Tuning an antibody against a Microviridae nonstructural protein

Our target is a nonstructural protein from Microviridae sp.: MQKVICSVRDITANVYSNPFTSQNVQTAMRDFAHACRDEASQLFKNPEDFQLFQLGTFDDDLGVIVGSEPKLVANATQFSLSKGE

We start from this antibody Fv, numbered sequentially along each chain: VH: DVQLQESGPSLVKPSQTLSLTCSVTGDSVDYFLSSWIRKFPGNRLEYMGYVEIEDYKNYNPSLKSRISITRDTSKNQYYLDLNSVTTEDTATYYCANLLNGYWGQGTLVTVSA VL: DIVLTQSPATLSVTPGNSVSLSCRASQSVSSYLHWYQQKSHESPRLLIKYASTRDSGIPSRFRGRGRGTRFRLSINSVETEDFGMYFCQQDRTRTITFGGGTKLEIK

Predicted structure:
Amino acid sequence: MQKVICSVRDITANVYSNPFTSQNVQTAMRDFAHACRDEASQLFKNPEDFQLFQLGTFDDDLGVIVGSEPKLVANATQFSLSKGE
Amino acid sequence: DVQLQESGPSLVKPSQTLSLTCSVTGDSVDYFLSSWIRKFPGNRLEYMGYVEIEDYKNYNPSLKSRISITRDTSKNQYYLDLNSVTTEDTATYYCANLLNGYWGQGTLVTVSA
Amino acid sequence: DIVLTQSPATLSVTPGNSVSLSCRASQSVSSYLHWYQQKSHESPRLLIKYASTRDSGIPSRFRGRGRGTRFRLSINSVETEDFGMYFCQQDRTRTITFGGGTKLEIK
């Protein structure tokens, strides 16, 4: 099964977080959006500093990682704080 | 290879609802940052709104309660409804993903009696 | 709302010469400032993202710089295909805004 490998980029520090896997891009974005709405997180406090990137794929049957050019998936600034906007 | 295409009427009468469809191929509207932008005569661009994952929405305050952006993931489409239009709503309407710079070709909508 | 003010409104240039276009934000947009080109009867084309990064396939004669409230787009050795409208756009805030545009025309 192929999973996606993602990372959160800190624009000010110009560094990517330790990479993590998600089932797919939708799951990664959902988790990122929820973190952006968590008042305790840096993503909520300083959303202009953070971006979600896809870095590649991981095949958990073959144990193979395939990297790619980092692909921007979301800016933390794009997420609304309430559903009824 | 992501493609966006607008469809809908080119002429709408004042006080009616303008309804447009954006068809997306090459990406999923489930998480696609689905936005609408319009260009007025005189080359002024206006952001109208977007819908994001889990149906969170952001609308330009200038359009307040007149606008609705919705999506249908089974058809991979998203929609614009703009209520109570006037001649000032005459513009070329674009669907776009502004995060990645993907735009449809645009569709001219004229509001005239 | 963040107002983006572009200057000049129109810029006349002979092909082969270089130009610089200005975009000023009413408040800081950090590096969340993007440049688009729009030719007659075409959709906007992303040129520069995040102030200084060229989008894929954009010629190296297009260069962006700036941060905060002041941004410039430079076009070295303007070519005939470069004439048209240029817009800046910010997405530092959820209410996305565009500049009024600069028309680049042949002198």

Every structure and binding change here comes from a computer model assessing predicted interfaces, not from measurement.

Our first candidate combines heavy Asp30Glu, Asp55Glu and Asn100Tyr. Asp30 rests on the target's Gln26, while Asp55 and Asn100 only graze its Lys83 and Leu72. This variant is predicted to bind more strongly than the starting design, and we keep it. Neither glutamate makes steady contact, but Tyr100 hydrogen bonds to the Leu72 backbone, which may help, though the three mutations share the credit.

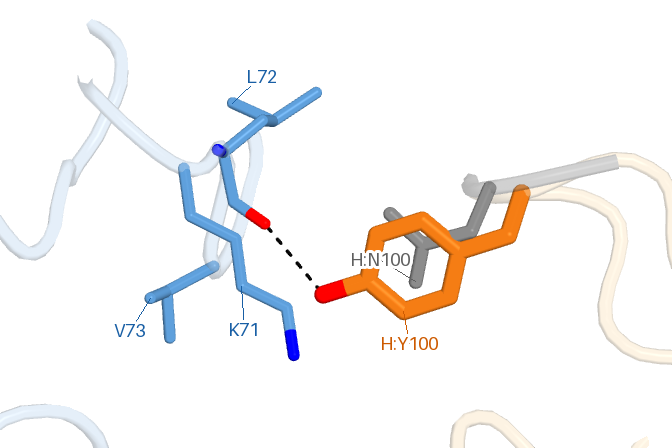
Heavy Asn100Tyr by target Leu72, with the old side chain gray, the new orange and target residues blue. Dashes in these pictures mark polar contacts in a single prediction; the description keeps to bonds found in a majority of the models.

Next come light Tyr32Val and Asp91Ser. Tyr32 lies against target Ile11, Glu48 and Asn75 and hydrogen bonds to the Glu48 backbone; Asp91 makes a backbone hydrogen bond with Thr77. Carrying these, the antibody is expected to be a far weaker binder than the best design so far. No reliable pose emerges, so we can only suspect that valine is too small to replace the ring.

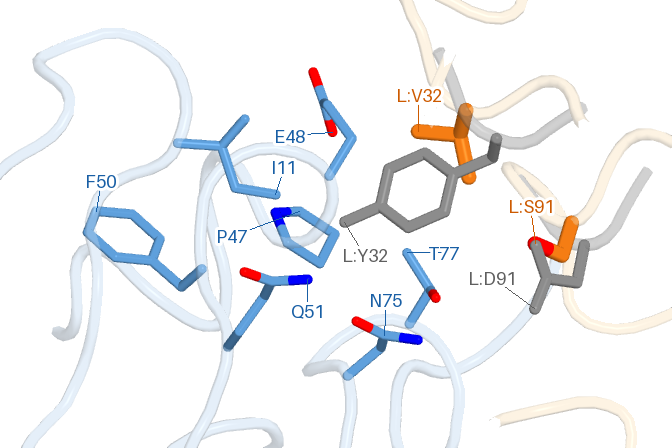
Light Tyr32Val and Asp91Ser near target Ile11, Glu48, Asn75 and Thr77.

Now we pair heavy Tyr100Gln, at the bond to target Leu72, with light Tyr32His, at the ring beside Glu48. Our screen predicts much weaker binding. Both backbone bonds survive, but histidine loses Ile11 and Asn75, and heavy Glu52 loses its salt bridge to target Arg37. Hydrogen bonds alone seem insufficient.

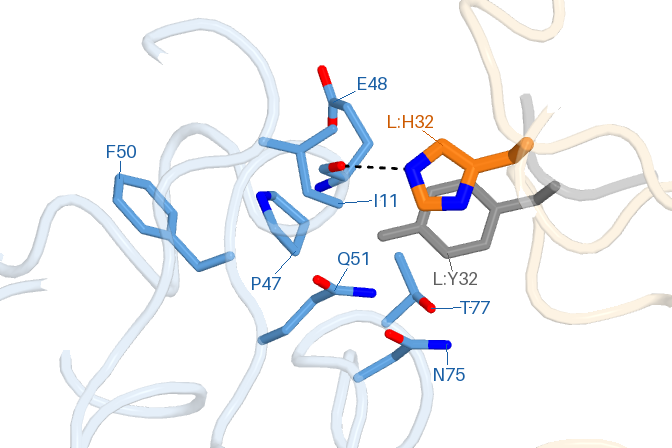
Light Tyr32His near target Ile11, Glu48 and Asn75.

Heavy Glu52Ala and light Arg92Tyr replace the salt-bridge partners of target Arg37 and Glu48; Glu52 also touches Phe79. We expect weaker binding than the best design so far. Alanine hardly reaches Phe79, and tyrosine merely leans on Glu48, so two charge pairs are apparently traded for too little.

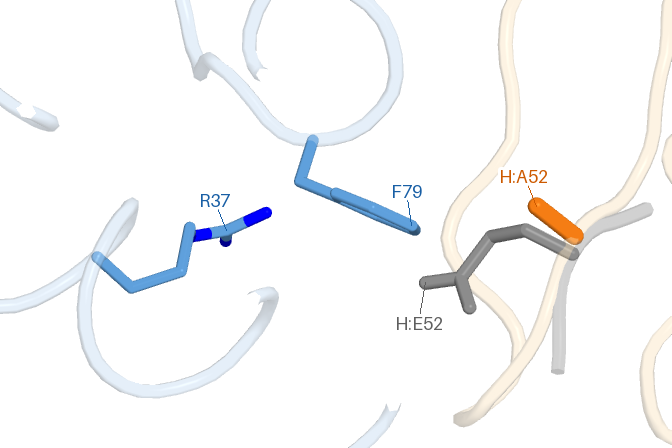
Heavy Glu52Ala near target Arg37 and Phe79.

Consider heavy Ser28Gly and Leu99Arg with light Arg92Lys. Ser28 has no steady partner, Leu99 touches target Leu72, and Arg92 pairs with Glu48. As modelled, this antibody is a much weaker binder. Arg99 adds packing and hydrogen bonds to target Val73 and Gln78, but Lys92 misses Glu48 despite its charge, and the bridge to Arg37 disappears. Those losses may outweigh the gains.

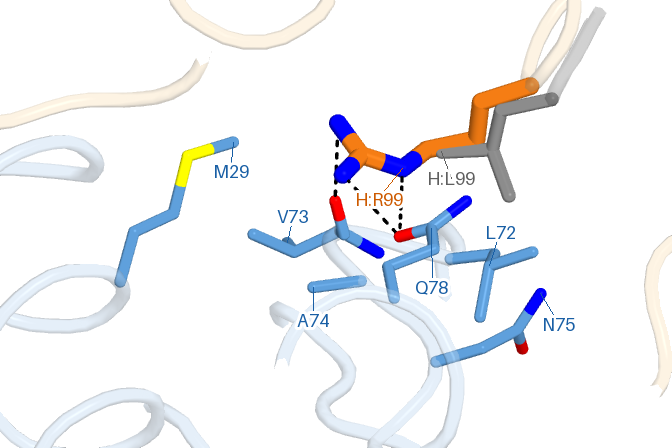
Heavy Leu99Arg near target Leu72, Val73, Ala74 and Gln78.

Heavy Tyr56Trp and Leu99Met, with light Arg92Phe, alter the residues touching target Arg37, Leu72 and Glu48, respectively. The model predicts a large loss of binding. Tryptophan stays on Arg37, and methionine spreads to Ala74, Asn75 and Gln78. Phenylalanine, however, cannot pair with Glu48's charge, a plausible cost.

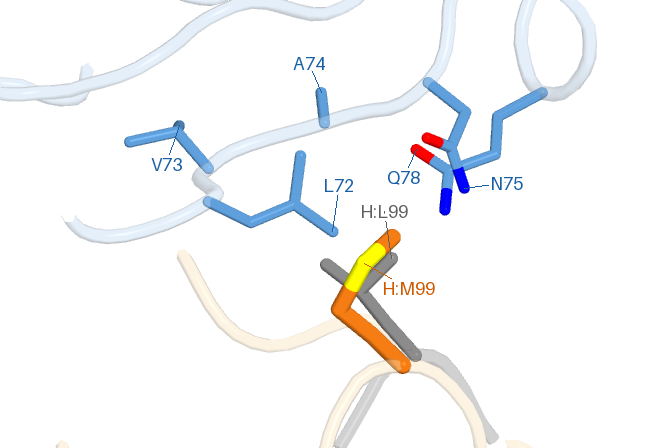
Heavy Leu99Met near target Leu72, Ala74, Asn75 and Gln78.

Now take heavy Tyr31Phe with light Tyr32Phe and Tyr50Phe. The first tyrosine touches target Gln26 and Met29; the others hydrogen bond to the Glu48 backbone and Asn75. The variant is expected to bind more weakly. All three rings keep their packing, but both hydrogen bonds vanish, suggesting that the light-chain hydroxyls matter.

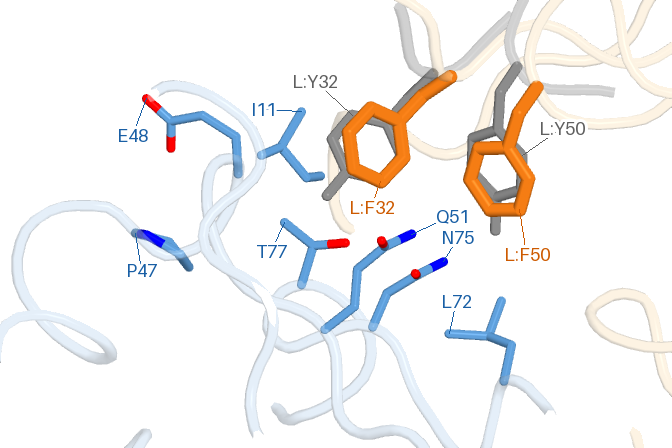
Light Tyr32Phe and Tyr50Phe near target Glu48, Leu72 and Asn75.

Heavy Glu52Phe and Tyr56Phe both change residues that meet target Arg37, one by a salt bridge and one by packing. With these, the antibody is predicted to be a stronger binder, and it becomes the best design so far. The pose shifts: Phe52 lies against Gln26, Met29, Arg30 and Phe79, and Phe56 against Ala33, His34, Arg37 and Phe79. Covering this helical surface with rings seems to more than repay the lost bridge.

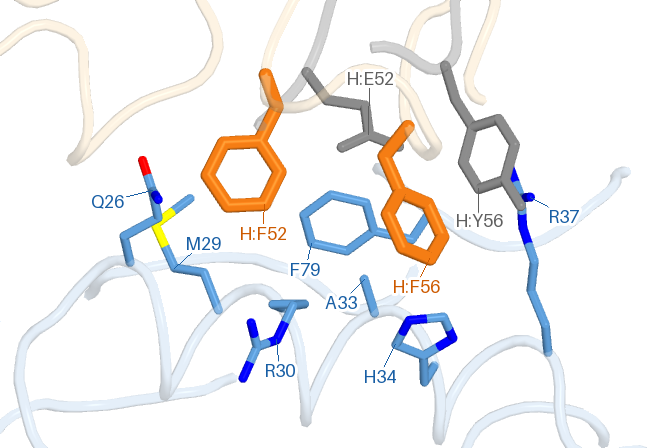
Heavy Glu52Phe and Tyr56Phe near target Met29, Arg30, His34, Arg37 and Phe79.

From there we try heavy Glu30Ser and Phe52Leu with light Thr95Gly. Glu30 now touches target Gln26, Phe52 spans the patch around Met29, and Thr95 brushes Glu85. Binding is predicted to fall sharply. Ser30 and Gly95 make little or no contact, and leucine keeps only Met29 and Phe79, perhaps lacking the ring's breadth.

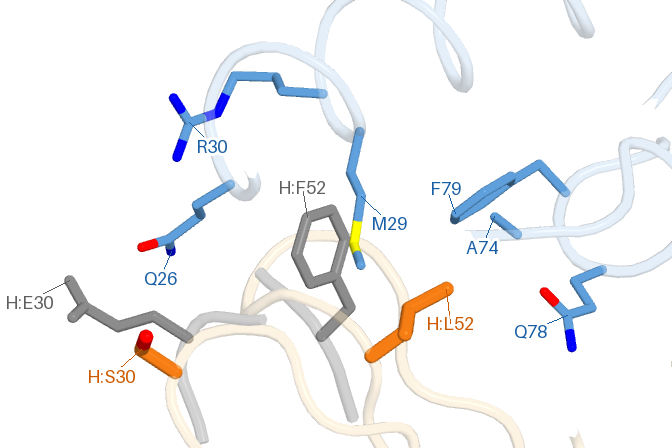
Heavy Phe52Leu and Glu30Ser near target Gln26, Met29, Arg30 and Phe79.

The next candidate has heavy Leu33Met, Phe56Leu and Leu99Met. The old residues cover target Gln78 and Phe79, the patch around His34, and Leu72 and Val73, respectively. We expect much weaker binding. Met99 adds Ala74, but Met33 loses Phe79 and Leu56 retains only Phe79. Being hydrophobic is apparently not enough without the matching shape.

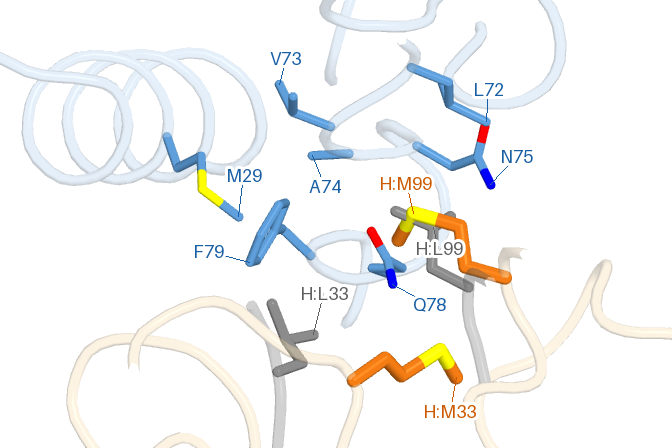
Heavy Leu99Met and Leu33Met near target Leu72, Val73, Gln78 and Phe79.

Now for light Arg94Leu and Thr95Ser. Arg94 runs along target Gln78 to Ser80, bonds to the Ser80 backbone and pairs with Glu85, though it sits near the like-charged Arg37; Thr95 skims Glu85. This variant is modelled as a far weaker binder. Serine makes no steady contact, and leucine keeps some packing but neither polar link, which likely costs more than easing the repulsion gains.

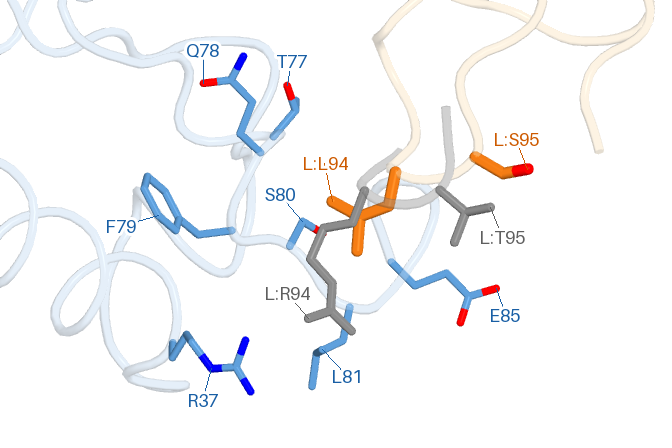
Light Arg94Leu and Thr95Ser near target Arg37, Gln78, Ser80 and Glu85.

Heavy Phe52Tyr and Phe56Gln change the two rings on target Phe79, while light Asp91His changes the residue bonded to Thr77. The screen predicts greatly weakened binding. There is no trustworthy pose to explain why, although added polarity may suit the Phe79 patch poorly.

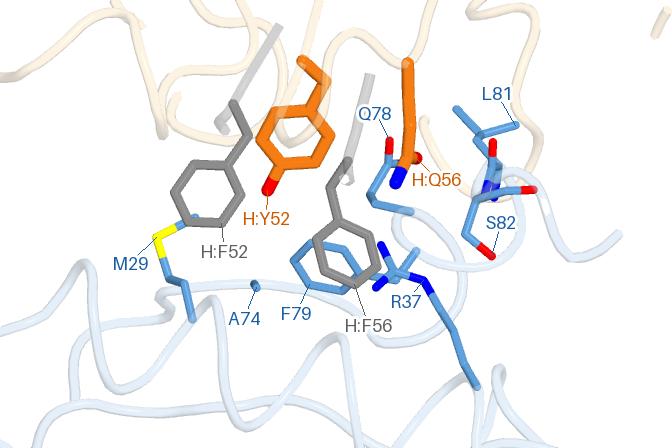
Heavy Phe52Tyr and Phe56Gln near target Met29, Arg37 and Phe79.

We turn to heavy Phe32Leu and Ile53Phe with light Thr95Tyr. Ile53 sits on target Gln26 and Arg30, while Phe32 and Thr95 only graze Met29 and Glu85. This variant is predicted to bind more strongly, and we carry it forward. Leu32 has no steady contact, Phe53 keeps both partners, and Tyr95 hydrogen bonds to Glu85. Heavy Glu55 also gains a salt bridge to Arg30. These polar links may explain the gain, though no mutation is isolated.

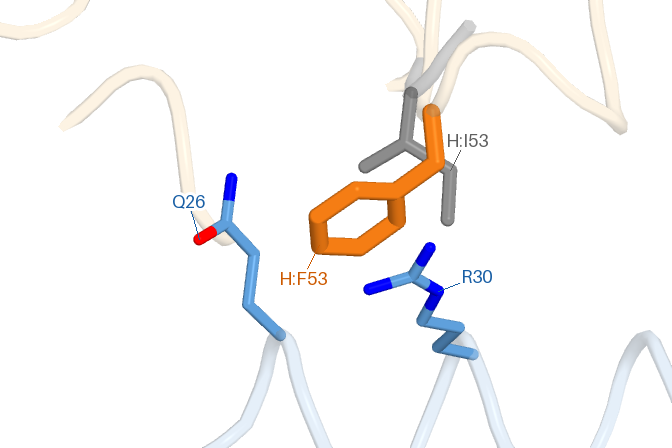
Heavy Ile53Phe near target Gln26 and Arg30.

Then come heavy Tyr31Asp and Tyr100Asn. Tyr31 now touches target Val25 and Lys71 and hydrogen bonds to Gln54; Tyr100 holds the Leu72 backbone. The antibody is expected to bind about as well as the best design so far, which we retain. Asp31 keeps only Val25, and Asn100 scarcely meets Leu72. The contacts do not explain the tie, but neither tyrosine seems essential here.

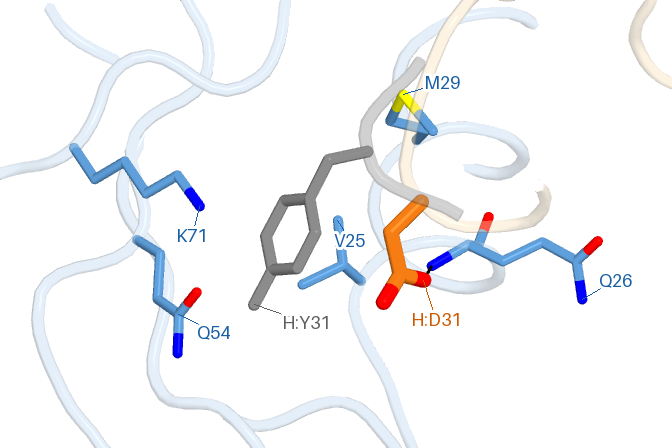
Heavy Tyr31Asp near target Val25, Gln54 and Lys71.

Heavy Tyr31Leu and Phe52Ile come with light Tyr32Arg. Tyr31 has those same partners, Phe52 covers target Met29, Arg30 and Phe79, and Tyr32 meets Glu48, Asn75 and Thr77. Predicted binding drops steeply. Arg32 keeps the Glu48 backbone bond and adds a hydrogen bond to Asn75, but Leu31 makes little contact and Ile52 holds only Phe79. Shrinking position 52 is again a suspect.

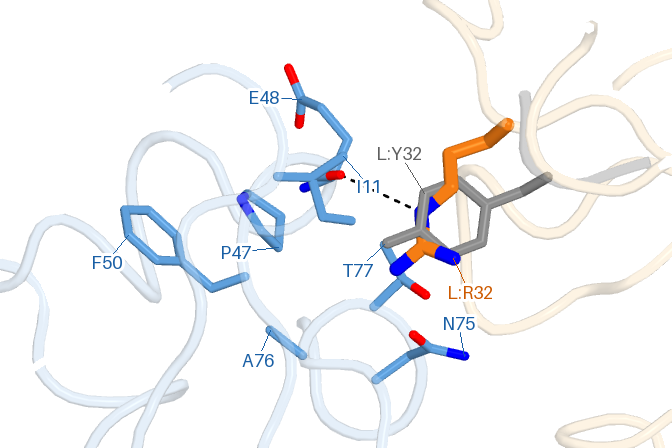
Light Tyr32Arg near target Glu48, Asn75 and Thr77.

The best design overall is candidate thirteen, predicted to bind far more strongly than the start. It carries heavy Asp30Glu, Phe32Leu, Glu52Phe, Ile53Phe, Asp55Glu, Tyr56Phe and Asn100Tyr, plus light Thr95Tyr: VH: DVQLQESGPSLVKPSQTLSLTCSVTGDSVEYLLSSWIRKFPGNRLEYMGYVFFEEFKNYNPSLKSRISITRDTSKNQYYLDLNSVTTEDTATYYCANLLYGYWGQGTLVTVSA VL: DIVLTQSPATLSVTPGNSVSLSCRASQSVSSYLHWYQQKSHESPRLLIKYASTRDSGIPSRFRGRGRGTRFRLSINSVETEDFGMYFCQQDRTRYITFGGGTKLEIK

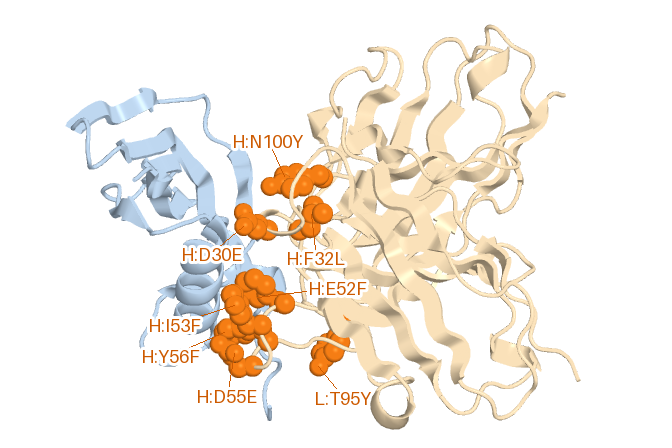
The final complex, with the target pale blue, the antibody pale orange and mutated side chains as orange spheres.

So what does this target want? The predictions favor phenylalanines at heavy 52, 53 and 56, covering the target's helix from Gln26 to Arg37 and nearby Phe79, with heavy Glu55 pairing with Arg30. They favor leucines at heavy 33 and 99, against target Phe79 and Leu72. On the light chain, they favor tyrosines at 32, 50 and 95 for hydrogen bonds to target Glu48, Asn75 and Glu85, and arginines at 92 and 94 for salt bridges to Glu48 and Glu85.

Heavy 31 and 100 look more forgiving. Because mutations always came in groups, each preference is an inference, but the predictions argue against shrinking the rings at heavy 52 and 56, removing the hydroxyls at light 32 and 50, or replacing either of those arginines.